A nanobody against a surface-adhesin protein E-like domain

A phenylalanine on a β-strand marks this site, with other hydrophobic side chains nearby and arginine and histidine farther out. The target is a surface-adhesin protein E-like domain-containing protein from unclassified Rhodocyclales, and the binder is a nanobody. All structures and changes in binding are predictions, not measurements.

Target sequence: MRKAILMVLLTAMCSRAMADWVAIDDASYGRTYVNPGTISKSGELVKVWELIDLKQSREHEGKSFFSFTSEVEYDCVRKTFQVLNTAGLTEHMAKGEVIAGGAGPRQWRPVTGGTAAERSWRFVCGKK

Starting nanobody: QVQLVESGGGLVQPGGSLRLSCAASGFTFSDYAMSWVRQAPGEGFEWVSSISSDGSIDDGDSAKGRFTTSRDDAKNTLYLQMSNLQPEDTGVYYCATGLRFGDYYLVLSWGQGTQVTVSS

Numbering is sequential along each chain and follows no antibody scheme. Initially, CDR3 supplies most of the interface: its Phe101 and Leu106 meet that phenylalanine, target Phe68, while its Leu99 lies against target Arg58 and Phe65. Each trial mutates the incumbent, the best binder so far.

Trial 1 makes Tyr32Val/Asp103Gly; the binder is now predicted to bind far less readily. In the incumbent, CDR1 Tyr32 hydrogen-bonds to the backbone of target Glu59, and CDR3 Asp103 to target Thr115 and the Ala117 backbone. Neither new side chain can make such bonds, but the variant cannot be placed reliably, leaving the cause uncertain.

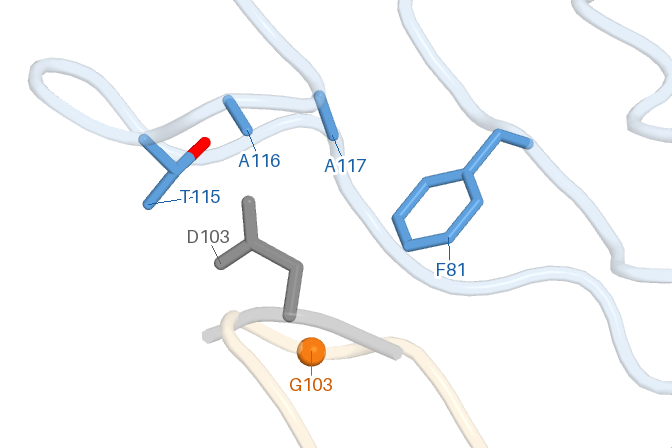
Asp103Gly, old side chain gray and new residue orange, with target Phe81, Thr115 and Ala117 in blue. The close-ups each come from a single predicted structure, whose polar contacts are dashed; the discussion ignores those that don't recur across predictions.

For trial 2, Tyr32Arg/Leu106Ser, the predicted effect on binding is about null. Binder Arg32 keeps the bond to target Glu59, and Ser106 still touches target Phe68 while losing Thr86. Retaining those contacts may be enough here. The starting design remains the incumbent.

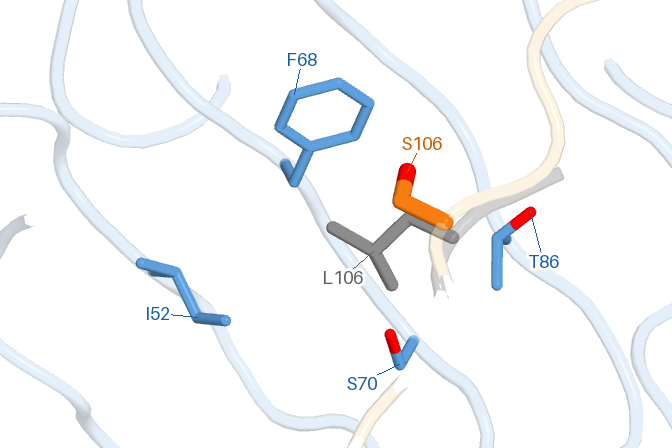
Leu106Ser beside target Ile52, Phe68, Ser70 and Thr86.

Following Leu99Phe/Val107Ile in trial 3, the binder is predicted to bind more strongly. Binder Phe99 offers target Arg58 and Phe65 a broader, aromatic surface. Binder position 107 trades a backbone hydrogen bond to target Thr86 for packing against target Pro105, which framework Val37 and Phe45 now also reach. Better burial of nonpolar surface may explain the gain. Both mutations are carried forward.

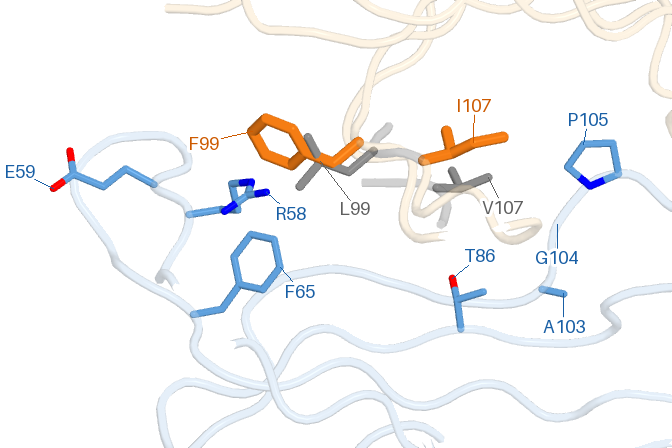
Leu99Phe/Val107Ile with target Arg58, Phe65, Thr86 and Pro105.

Trial 4 is Asp58Asn/Tyr105Val, and the predicted verdict is a greatly impaired binder. Neutralizing CDR2 Asp58 removes the salt bridge to target Arg109, while binder position 105 only grazes the target before and after. The new framework contacts with target Pro105 also disappear, so charge may be only part of the cause.

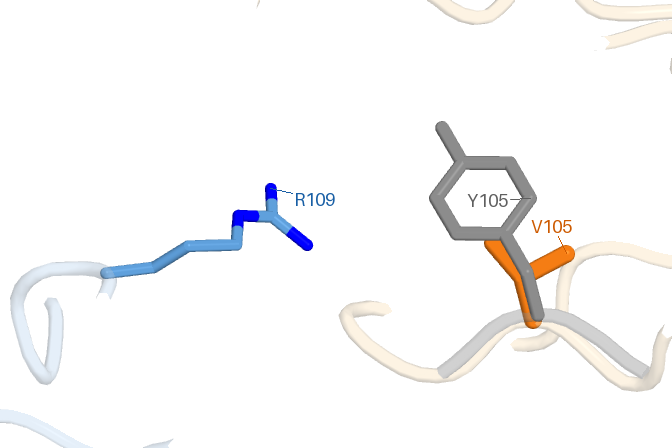
Tyr105Val near target Arg109.

Trial 5 makes Tyr104Leu/Leu106Ile; the binder is now expected to bind more readily. Binder Tyr104 hydrogen-bonds to target Glu50 and Tyr74 and packs widely, whereas leucine rests only on target Val83. Binder Ile106 keeps target Phe68 but loses Phe65. Although binder Tyr32 gains packing against target His60, the contacts do not readily explain the improvement. Both mutations join the incumbent.

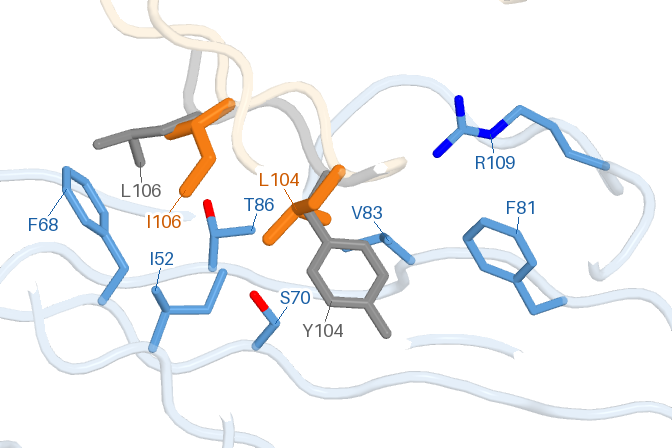
Tyr104Leu/Leu106Ile among target Phe68, Phe81, Val83 and Thr86.

For trial 6, Asp103Ser/Tyr105Ser, the computed effect is strongly unfavorable. Binder Ser103 keeps a backbone hydrogen bond to target Arg109 but loses aspartate's bond and packing with target Thr115, perhaps because it is too short. Binder Ser105 gives up tyrosine's glancing contact with target Arg109.

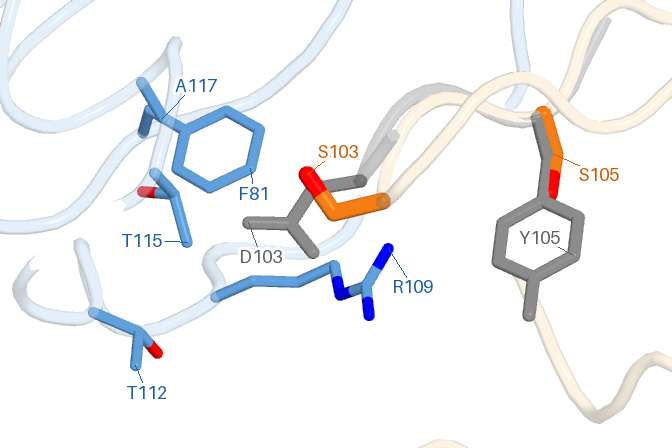
Asp103Ser/Tyr105Ser with target Phe81, Arg109 and Thr115.

Following Arg100Asp/Asp103Glu in trial 7, modelled binding is stronger. The longer Glu103 loses the hydrogen bond to target Thr115 but lies against target Phe81, Thr115 and Ala117 and bonds to the Ala117 backbone. Binder position 100 has no stable contact either way, though replacing its positive charge may ease repulsion from target Arg109. The contributions cannot be separated, and both mutations are kept.

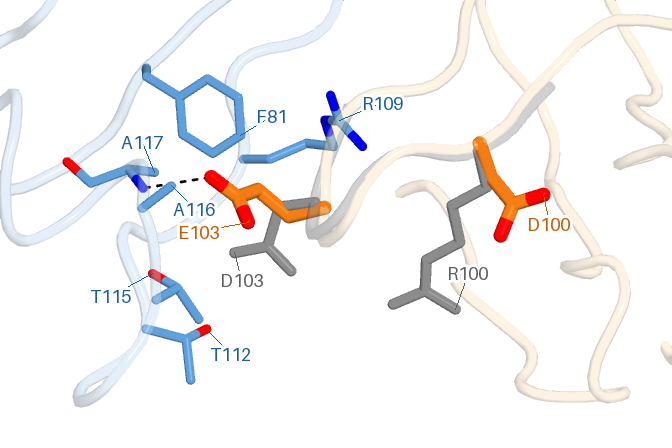
Arg100Asp/Asp103Glu with target Phe81, Arg109, Thr115 and Ala117.

Trial 8 is Tyr32Arg/Leu104Asn, and the computed verdict is an impaired binder. Binder Arg32 preserves hydrogen bonds to target Glu59 and His60 but loses the ring's packing on the histidine. Polar Asn104 only brushes target Val83, where leucine sits against it. Since Tyr32Arg is tolerated in trial 2, suspicion leans toward Leu104Asn, although the backgrounds differ.

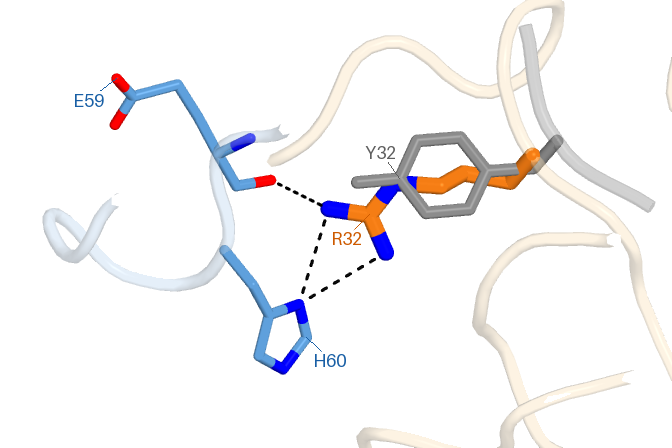
Tyr32Arg beside target Glu59 and His60.

Trial 9 makes Tyr32Asp/Leu104Tyr; the binder is now predicted to bind far less readily. Binder Asp32 hydrogen-bonds to target His60 but loses the packing there and the bond to target Glu59. The restored Tyr104 bonds again to target Glu50 and Tyr74 but leaves Val83, and framework Val37, Phe45 and Trp47 all lose target Pro105. The binder may be shifting at a cost those bonds cannot repay.

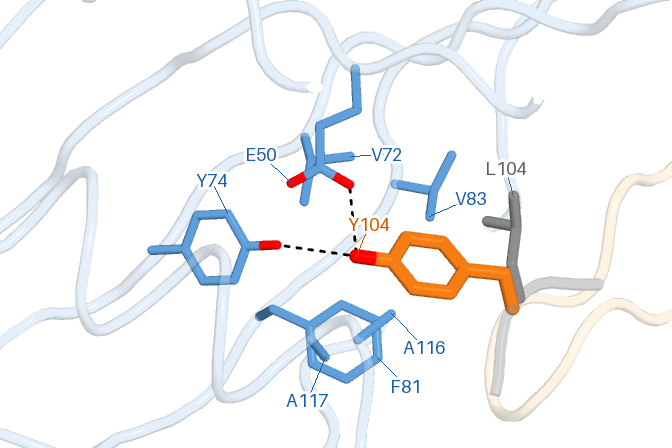
Leu104Tyr among target Glu50, Tyr74, Val83 and Ala117.

For trial 10, Phe101Val/Glu103Tyr, the predicted effect is unfavorable. The smaller Val101 retains target Tyr29 and Ile52 but no longer reaches Leu54 or Phe68. Binder Tyr103 still meets target Phe81, exchanging the bond to target Ala117 for one to Glu50. Either thinner hydrophobic packing or that exchange could be responsible.

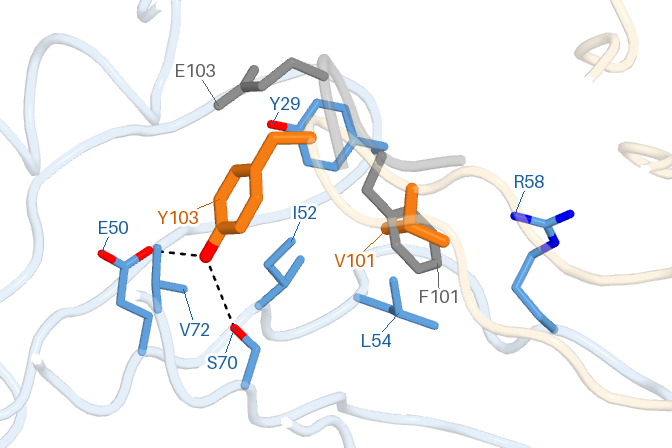
Phe101Val/Glu103Tyr with target Tyr29, Glu50, Ile52 and Leu54.

Following Tyr32Asn/Phe99Asp in trial 11, the binder is expected to bind much more weakly. The incumbent's Tyr32 ring rests on target His60, and its Phe99 ring on target Arg58 and Phe68. Small polar side chains probably cannot replace those surfaces, though the variant has no dependable modelled position to confirm this.

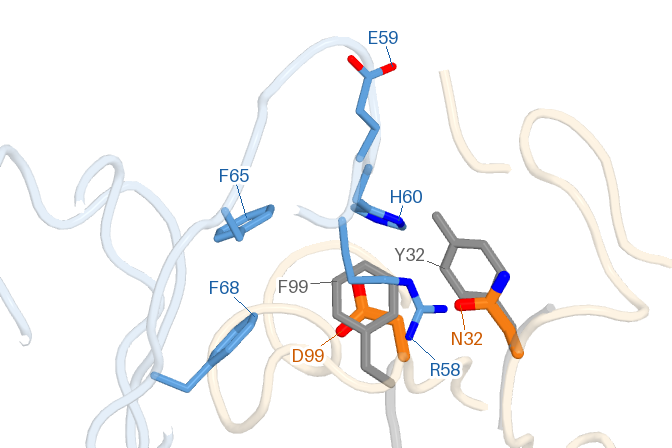
Tyr32Asn/Phe99Asp laid onto the incumbent's pose, with target Arg58, His60 and Phe68.

Trial 12 is Glu103Met/Leu108Ala, and the predicted verdict is a severely impaired binder. Methionine lacks the carboxylate suited to bonding with the backbone of target Ala117, and alanine removes most of the side chain that meets target His60. How this variant sits is unresolved, so both explanations are tentative.

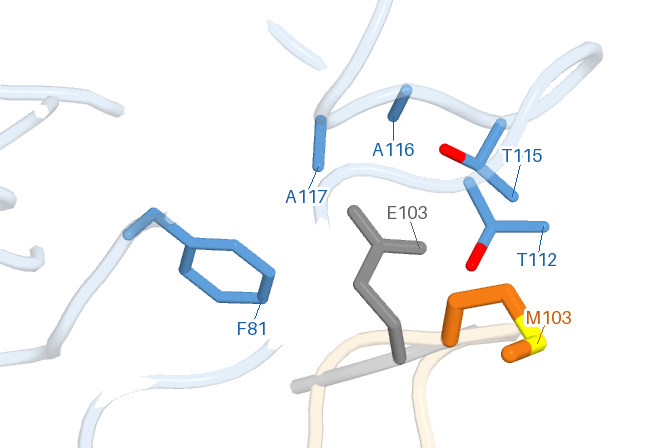
Glu103Met near target Phe81, Thr115 and Ala117.

Trial 13 makes Thr97Leu/Phe99Glu; the binder is now computed to bind far less readily. Binder Thr97 only skims target His60, and no trustworthy complex shows what leucine does there. Glu99 could in principle pair with target Arg58, but it would also put charge beside target Phe68, plausibly a poor exchange for a ring.

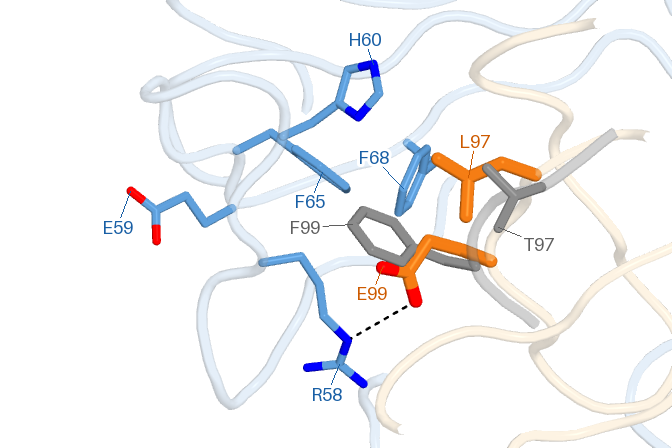
Thr97Leu/Phe99Glu with target Arg58, His60, Phe65 and Phe68.

For trial 14, Phe99His/Ser109Ile, the modelled effect is strongly unfavorable. Histidine offers target Arg58 and Phe68 a smaller, more polar ring, and isoleucine lacks the hydroxyl of binder Ser109, which hydrogen-bonds to target His60. Either could matter, and the variant's placement is uncertain.

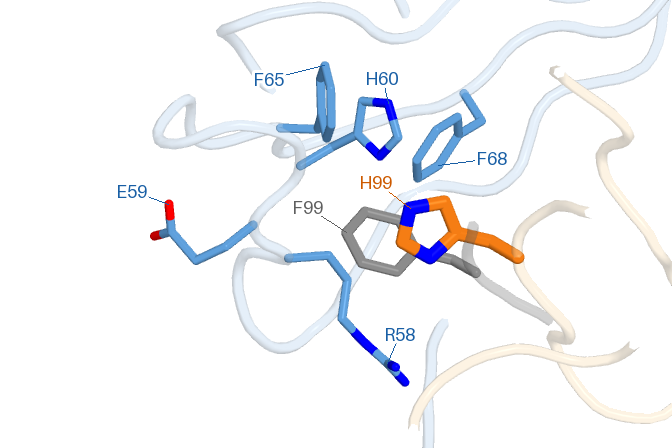
Phe99His beside target Arg58, Phe65 and Phe68.

Following Phe99Ile/Ile106Leu in trial 15, predicted binding is much weaker. Both positions touch target Phe68 in the incumbent, and the variant yields no reliable arrangement. Earlier incumbents carry Leu106, which makes Phe99Ile the likelier cause. Leucine at 99 supports the starting interface, so isoleucine's branching near the backbone may be the difficulty.

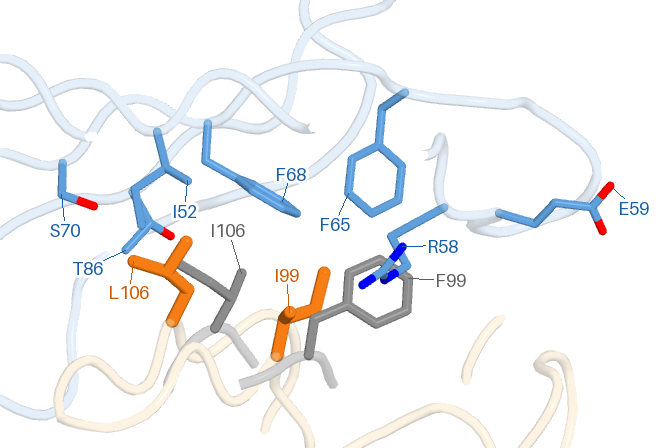
Phe99Ile/Ile106Leu with target Arg58, Phe65, Phe68 and Thr86.

The best design is the incumbent from trial 7, carrying Leu99Phe/Arg100Asp/Asp103Glu/Tyr104Leu/Leu106Ile/Val107Ile. It is predicted to bind far better than the start, with a confidently modelled interface.

Final nanobody: QVQLVESGGGLVQPGGSLRLSCAASGFTFSDYAMSWVRQAPGEGFEWVSSISSDGSIDDGDSAKGRFTTSRDDAKNTLYLQMSNLQPEDTGVYYCATGFDFGELYIILSWGQGTQVTVSS

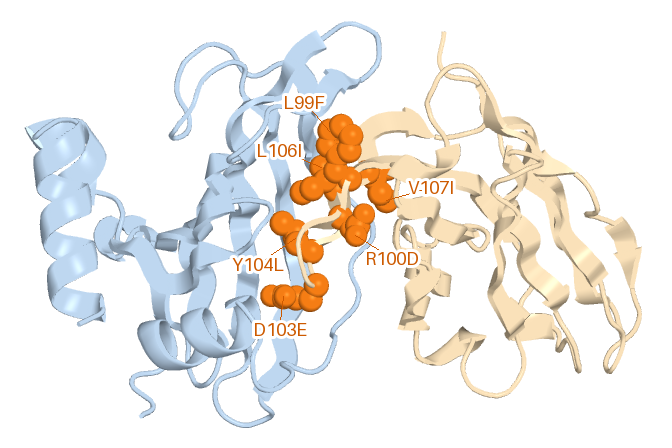
The final complex, target pale blue and binder pale orange, with side chains that differ from the start as orange spheres.

The predictions favor a largely hydrophobic CDR3. Binder Phe99 covers target Arg58 and Phe68, and binder Phe101 spans target Tyr29, Ile52, Leu54 and Phe68. Aliphatic side chains at binder 104, 106 and 107 meet target Val83, Phe68 and Pro105 respectively, with the framework gathering around that proline. At the margins, the models favor binder Glu103 reaching the backbone of target Ala117, alongside an acidic binder residue 100, and retain binder Tyr32, Leu108 and Ser109 around target His60.

Because mutations come in pairs, each single preference is an inference. On that footing, the predictions argue against polar or β-branched residues at binder 99, shrinking binder 101 or 103, removing binder Asp58 and Tyr105 together, and accepting extra hydrogen bonds at the expense of framework packing on target Pro105.